Substitutions in a minibinder against an Enterococcus protein

The target was a dienelactone hydrolase domain-containing protein from Enterococcus.

Target sequence: MILISTAIVILHEIYGINDFMLDQIKYYEQRGFTVYCPNLLKRASFSYQEAEQAYEYYYAHYSEIKNFTFNYIEKISQLHETVYLLGFSVGGTLAWLCSDELECTGVIACYGSRIRDHLQIMPKFRTLLLFSQEPAFSIEKTVKSLEGKQNTTVRLFTAKHGFLDSYSANYHPETAKAAQQEIICFLNETFE

Starting binder sequence: MSRRRRRRERLIELFEELDDLEDEIVEILSELEEDEDDEELKAELERAAKAFENVMEQIRRIS

Folding the sequences together gives this model.
């Protein structure tokens, strides 16, 4: 009765559930995962033209979004034996924040730039951090600080924030393909 | 575009329905931990699990 399939919980960006999220849901559903993508905003999604409003809304509700996310993951972990978190941007940072507090099988965080503010986290389970270049700070310093962190694999790509998103101006097809391959390999790895 | 927007809105609704069902199932499981032989709780669990599977099927069909 409890689902035995592998679950992926997708944690969206500041925009909410948009076309990029729909493509991500479809991608993993087609590959046999049970996919969850909760609406963390509790409102209609923002367009990319509304980035400032989306950022202001997200930040203004951050405590509520974080608490909901933690409770949601805990709930899903009671329903599935195998649960992965897949977060993008601010959702990547949320996935990282969950990695040492919640029971899940693994965490994948894509360009979670604010992970740099939470370097003390010691992930309990396998964690894959995929970083892009970031204009506002030294991503190389963040990557170096994460070297040797338990359960953590870090990959830095020569591409802009959002490079996985084919609806973004920052999309980079070759780098997106390489990063996607890292994610698939991570999901398929067997551990002892 | 209108079709993709309607599909997006429907998926959001379905995930909200799942959230409610998830809450219900977890609560029933917790109650069953304290009273393992409660036949009413077992029947409620079966109904909630069936509803959950139905919502998951709908998500698979439109995603």
């Amino acid at each position: 009765m409890i689902l035995i399939s592998t679950a992926i919980v997708i944690l969206h960006e500041i925009y909410g559930i948009n076309d990029f999220m729909l493509d991500q849901i479809k991608y993993y559903e087609q590959r046999g995962f049970t996919v969850y993508c909760p609406n963390l905003l509790k409102r209609a999604s923002f367009s990319y033209q509304e980035a400032e409003q989306a950022y202001e809304y997200y930040y203004a509700h951050y405590s509520e979004i974080k608490n909901f996310t933690f409770n949601y993951i805990e709930k899903i972990s009671q329903l599935h034996e195998t649960v992965y978190l897949l977060g993008f941007s601010v959702g990547g940072t949320l996935a990282w924040l969950c990695s040492d507090e919640l029971e899940c099988t693994g965490v994948i965080a894509c360009y979670g730039s604010r992970i740099r503010d939470h370097l003390q986290i010691m992930p309990k389970f396998r964690t894959l951090l995929l970083f892009s270049q970031e204009p506002a700070f030294s991503i190389e310093k963040t990557v170096k600080s994460l070297e040797g962190k338990q359960n953590t694999t870090v990959r830095l790509f020569t591409a802009k924030h959002g490079f996985l998103d084919s609806y973004s101006a920052n999309y980079h097809p070759e780098t997106a393909k390489a990063a996607q391959q890292e994610i698939i390999c991570f999901l398929n790895e067997t551990f002892e | 575009m209108s079709r993709r927007r309607r599909r997006r809105e429907r998926l959001i609704e379905l995930f909200e329905e799942l959230d409610d069902l998830e809450d219900e199932i977890v609560e029933i499981l917790s109650e069953l931990e304290e009273d393992e032989d409660d036949e009413e709780l077992k029947a409620e669990l079966e109904r909630a699990a069936k509803a959950f599977e139905n919502v998951m099927e709908q998500i698979r069909r439109i995603s």

All structures and effects on binding were computed with a model rather than measured.

The first mutant was F52Y/M56H/S63V. In the binder's second helix, Phe52 had rested on target Leu3 and Tyr36, and Met56 on target Thr34, while the terminal Ser63 had grazed target Ile25, Lys26 and Glu29. The mutant outperformed the starting design in silico and became the baseline. Binder Tyr52 and His56 both hydrogen-bonded to target Tyr36, and Val63 packed against target Lys26 and Glu29. The new bonds, the added packing or both may have contributed.

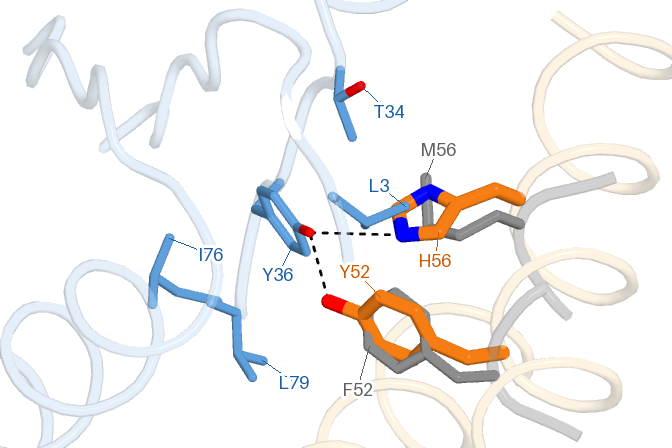
F52Y and M56H near target Leu3, Thr34 and Tyr36, with old side chains in gray, new ones in orange and target residues in blue. Only one of the repeated predictions is pictured each time, with dashes for its possible hydrogen bonds; the text follows the consensus of the predictions, so the two can differ.

L18I/H56W changed binder Leu18, which had leaned on target Tyr36, and His56, which had bonded to that tyrosine and touched target Thr34. The pair was computed to be strongly unfavorable. The mutant could not be placed reliably on the target, so its contacts were unknown. A bulky tryptophan or a β-branched isoleucine may have fitted poorly around Tyr36.

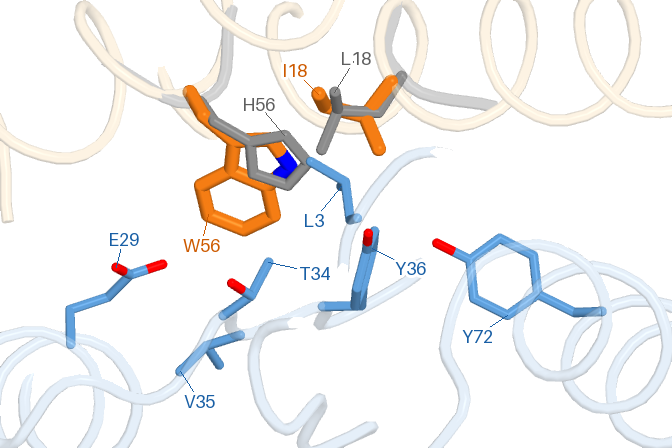
L18I and H56W, overlaid on the earlier design's pose, near target Thr34, Tyr36 and Tyr72.

In D23V/Y52F, binder Asp23 had formed a salt bridge with target Lys75, and Tyr52 had touched target Leu3 and bonded to Tyr36. This mutant came out far behind in the prediction. Val23 hardly reached the lysine, and Phe52 packed against target Leu3, Tyr36 and Leu79 without the hydrogen bond. Losing the charge pair was a plausible cause, although Asp23 was not changed on its own.

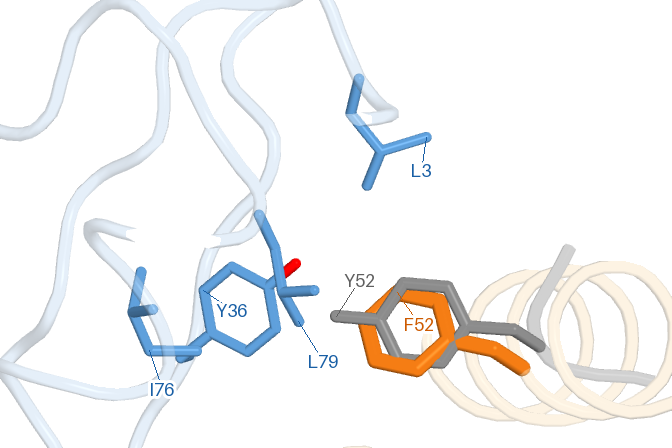
Y52F among target Leu3, Tyr36, Ile76 and Leu79.

I25M/E53A replaced binder Ile25, which had contacted target Leu79, and binder Glu53, which had no consistent partner on the target. It underperformed the baseline in silico. Met25 still touched Leu79 and Ala53 remained out of contact, so the contacts did not explain the decline.

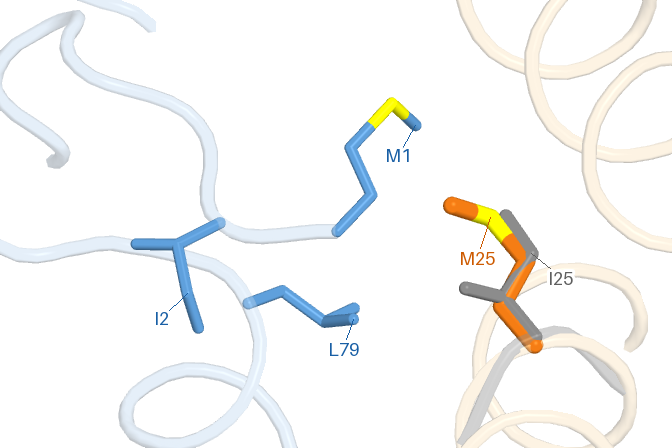
I25M beside target Met1, Ile2 and Leu79.

V63D put an acidic side chain at the binder's end, where valine had lain against target Lys26 and Glu29. It was predicted to destabilize the complex greatly. Asp63 only brushed Lys26, although binder Ile59 picked up contact with Glu29. The carboxylate was probably repelled by that glutamate and ill suited to the nonpolar stems of both target side chains.

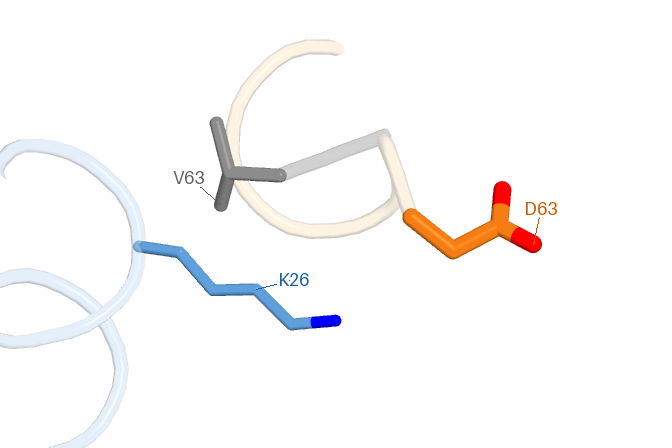
V63D near target Lys26, with the old binder overlaid on the new pose.

I12L exchanged binder Ile12, which had sat against target Ile17, for its isomer. The substitution was predicted to be very harmful. Leu12 still reached Ile17, while binder Arg8 lost its packing against target Asn18. So small a difference hardly accounted for the result, but this site may have been sensitive to where the side chain branched.

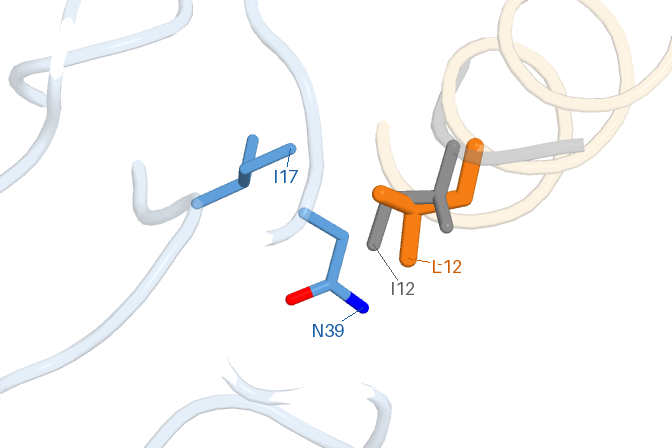
I12L next to target Ile17 and Asn39.

E22V removed a glutamate in the binder's first helix that had hydrogen-bonded to target Tyr72, paired with Lys75 and touched Ile76 and Leu79. It was computed to be favorable and was carried forward. Val22 packed against target Lys75, Ile76 and Leu79, while binder Asp19 gave up its bonds to Lys75 and took over the one to Tyr72. This largely nonpolar patch of target helix probably suited valine because burying a carboxylate carries the cost of stripping away its water.

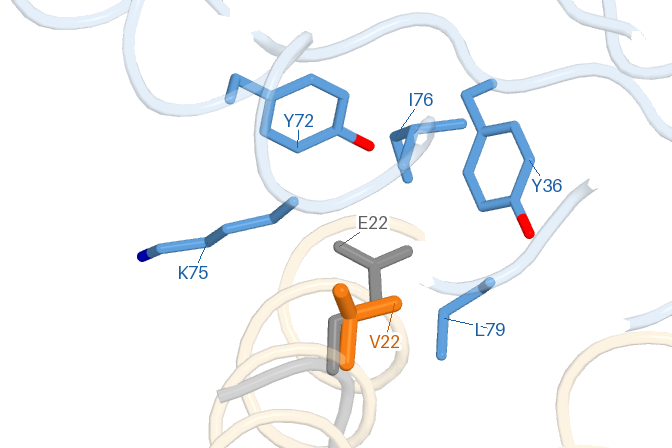
E22V among target Tyr72, Lys75, Ile76 and Leu79.

R7F/A49G altered binder Arg7, which had skimmed target Leu22, and binder Ala49, which had touched target Met1. The mutant came out about level in the prediction and was not kept. Phe7 settled against Leu22, whereas Gly49 had no lasting contact. A gain may have offset a loss, or neither site mattered much.

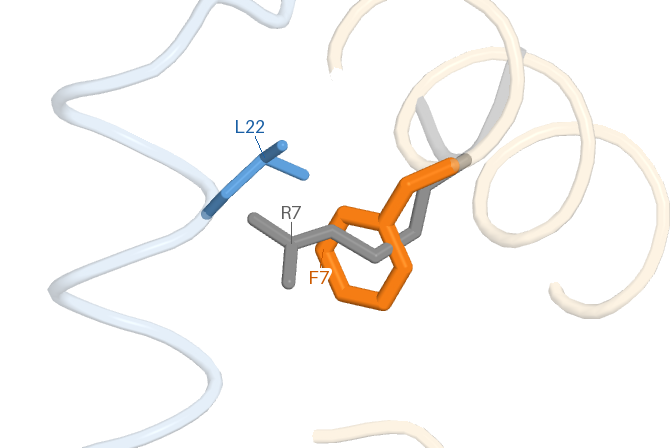
R7F beside target Leu22.

In F15Y/R60L, binder Phe15 had nestled against target Ile25, Tyr36 and Cys37, and binder Arg60 had just reached target Glu29. The pair was predicted to be harmless but no help, and the baseline stood. Tyr15 kept the ring's contacts and bonded to the backbone of target Val35, while Leu60 packed against Glu29. The new bond may only have repaid the cost of taking a hydroxyl out of water.

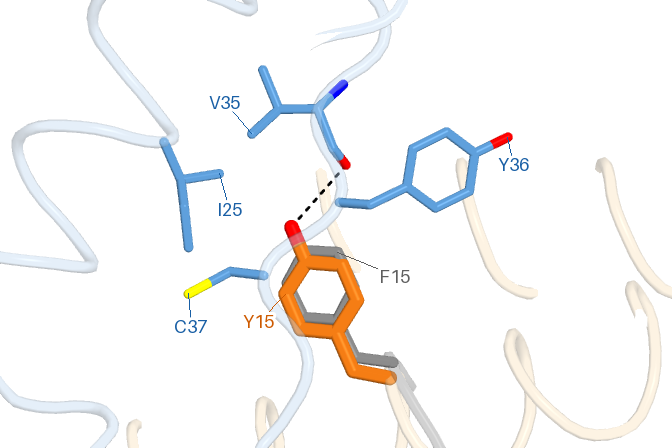
F15Y near target Ile25, Val35, Tyr36 and Cys37.

R4G/Y52L replaced binder Arg4, which had paired with target Asp19 and bonded to Tyr167, and binder Tyr52, the partner of target Leu3 and Tyr36. It performed much like the baseline in silico and was set aside. Gly4 made no regular contact and Leu52 only faint ones, but binder Ile25 and Leu45 now met target Ile2, and binder His56 packed against Tyr36. These shifts may have compensated, and neither original side chain appeared essential.

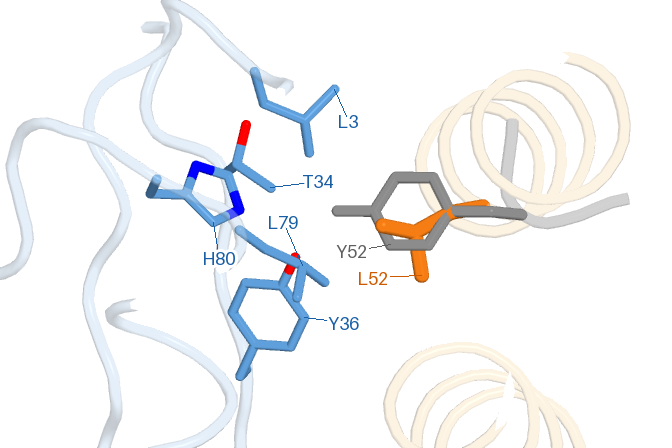
Y52L near target Leu3, Tyr36 and Leu79.

L11V shortened binder Leu11, which had packed against target Leu22. This mutant came out ahead in the prediction and became the baseline. Val11 held the same contact, and elsewhere binder Ile12 reached target Asn39, His56 bonded to the backbone of target Val35, and Arg60 met target Glu29. Binder Arg4 lost its bond to target Tyr167. The smaller side chain perhaps let both helices settle differently on the target.

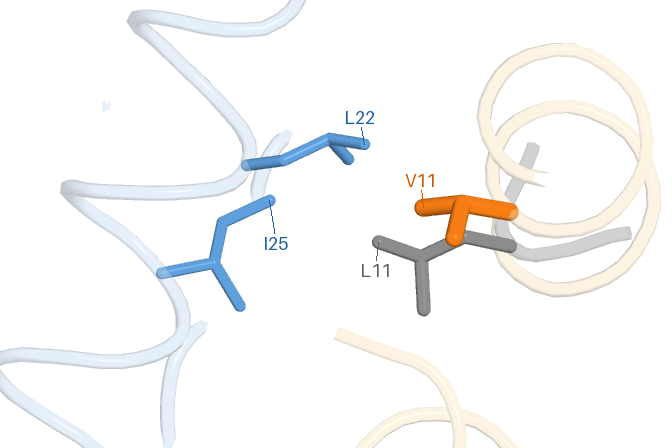
L11V beside target Leu22 and Ile25.

F15Q/Y52H exchanged two aromatic binder residues: Phe15, which had lain against target Ile25, Tyr36 and Cys37, and Tyr52, which had touched target Leu3 and bonded to Tyr36. The pair was predicted to stabilize the complex, and both substitutions were retained. Gln15 hydrogen-bonded to target Tyr72 and the backbone of Cys37 and packed against Pro38, while His52 preserved the bond to Tyr36. An amide can both donate and accept hydrogen bonds, which may have suited this target loop, but its effect could not be separated from that of the histidine.

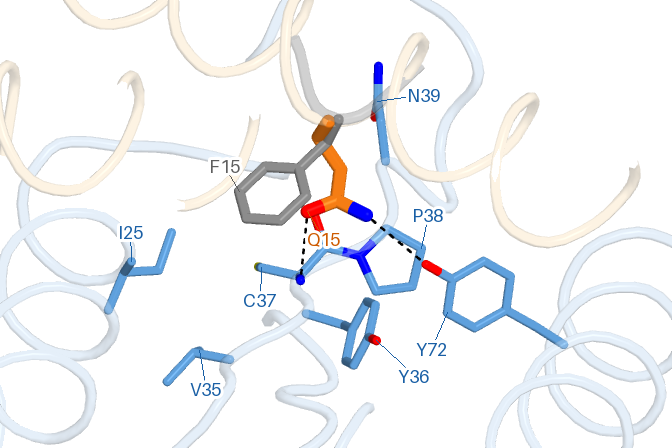
F15Q among target Tyr36, Cys37, Pro38 and Tyr72.

In R7N/D19A/E53A, binder Arg7 had rested on target Leu22, binder Asp19 had bonded to target Tyr72, and Glu53 had lacked a stable contact. The combination was computed to be roughly neutral and was not adopted. Asn7 scarcely met Leu22, Ala19 touched Tyr72 without bonding, and binder Gln15 also lost its bond to that tyrosine. New packing against target Met1 and Ile17 may have made up the difference, or the bonds to Tyr72 counted for little.

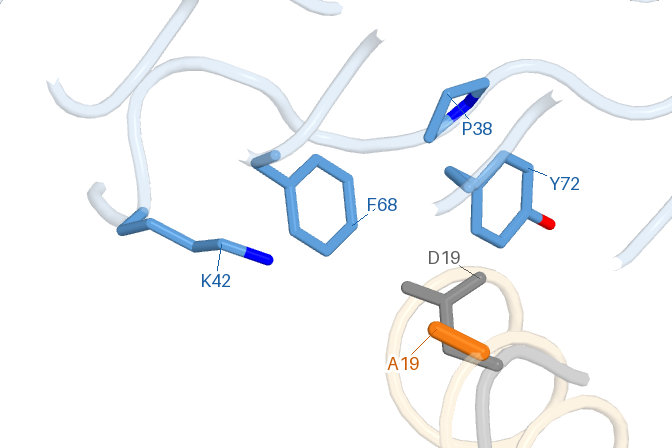
D19A near target Pro38, Lys42, Phe68 and Tyr72.

R8V replaced binder Arg8, which had formed a salt bridge with target Asp19 and lain along Asn18 and Leu22. The prediction showed little change, so arginine stayed. Val8 packed against target Ile17, Asn18 and Leu22, and binder Arg4 added packing against target Asp19. Nonpolar contact apparently could stand in for this charge pair.

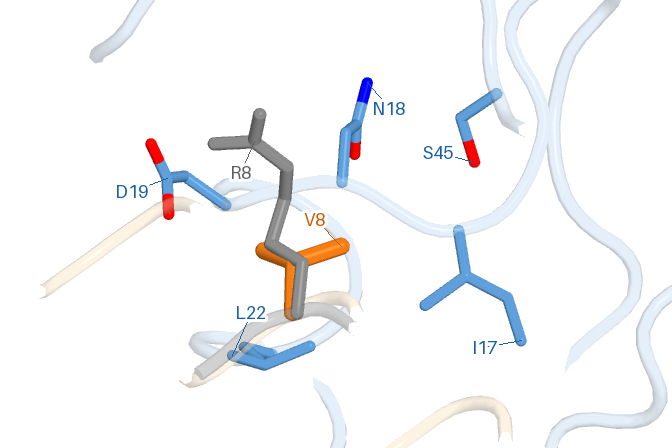
R8V among target Ile17, Asn18, Asp19 and Leu22.

V11M/L45W/H56M spanned both binder helices. Val11 had touched target Leu22, Leu45 had grazed target Ile2, and His56 had bonded to target Glu29 while covering Thr34 and Tyr36. The mutant roughly matched the baseline in silico and did not replace it. Met11 extended to target Ile17 and Ile25, Trp45 bonded to the backbone of target Met1, and Met56 kept the packing without the bond. Binder Gln15 lost its contacts with target Pro38 and Tyr72, so gains and losses may have cancelled.

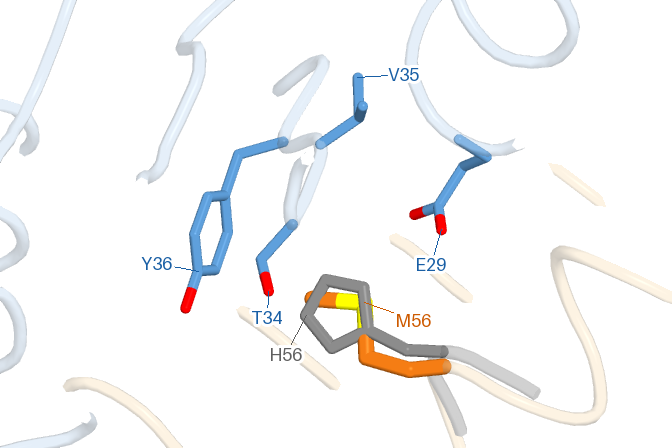
H56M near target Glu29, Thr34, Val35 and Tyr36.

E16D shortened binder Glu16, which had made no sustained contact with the target. The substitution was predicted to be neither helpful nor harmful and was left out. Asp16 only brushed target Asn39, as might be expected of a peripheral residue that kept its charge.

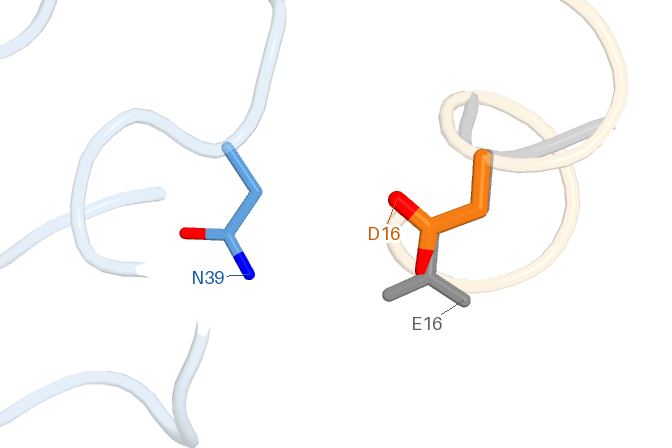
E16D beside target Asn39.

A49Q lengthened binder Ala49, which in this baseline had no dependable target contact. It came out about even in the prediction, and alanine was retained. Gln49 lightly touched target Met1 and Leu3, while binder Leu29 lost contact with target Ile2. The longer side chain probably buried too little surface to matter.

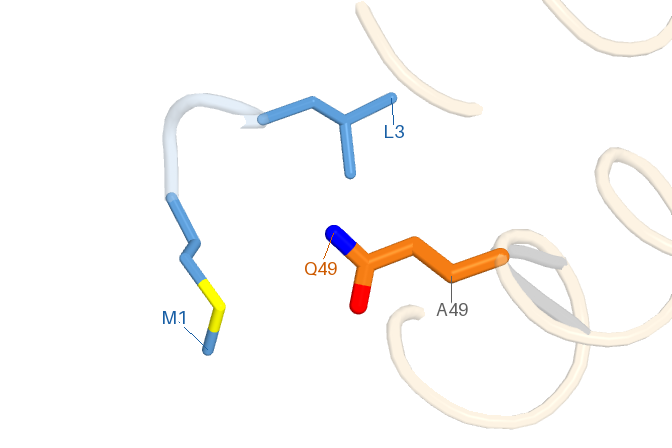
A49Q near target Met1 and Leu3.

The best design was the one reached with F15Q/Y52H. It carried L11V/F15Q/E22V/F52H/M56H/S63V relative to the starting binder, which it far outperformed in silico, and its interface was predicted with confidence.

Final binder sequence: MSRRRRRRERVIELQEELDDLVDEIVEILSELEEDEDDEELKAELERAAKAHENVHEQIRRIV

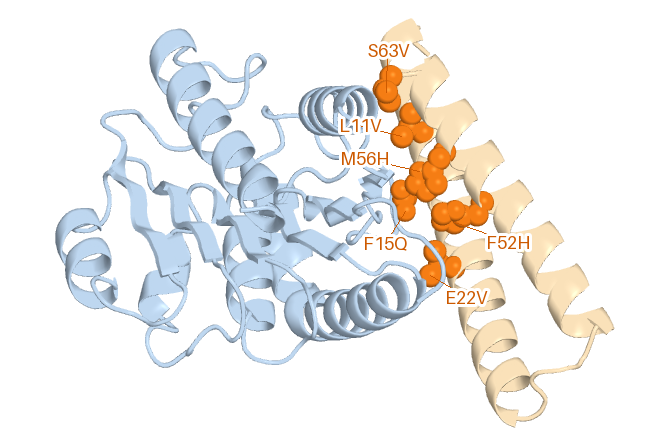
The final complex, with the target in pale blue, the binder in pale orange and side chains that differ from the start as orange spheres.

Along the binder's first helix, the predictions favored compact, β-branched nonpolar side chains: Val11 against target Leu22, Ile12 against target Ile17, and Val22 against target Lys75, Ile76 and Leu79. These preferences had the clearest support, because each was tested by a single substitution. So was position 63, where valine near target Lys26 was much preferred to aspartate.

Around target Tyr36 and the adjoining loop, the predictions favored side chains able to pack and hydrogen-bond at once, namely binder Gln15, His52 and His56, although these arrived in combinations and not every bond was needed. The favored design also kept binder Leu18 on target Tyr36, binder Asp23 paired with target Lys75, and binder Ile25 on target Leu79. Binder positions 4, 7, 8, 16 and 49 tolerated the changes tried, and extra contacts alone often brought no predicted gain. The changes to avoid, by these predictions, were leucine at 12, aspartate at 63, and the combinations L18I/H56W, D23V/Y52F and, less severely, I25M/E53A.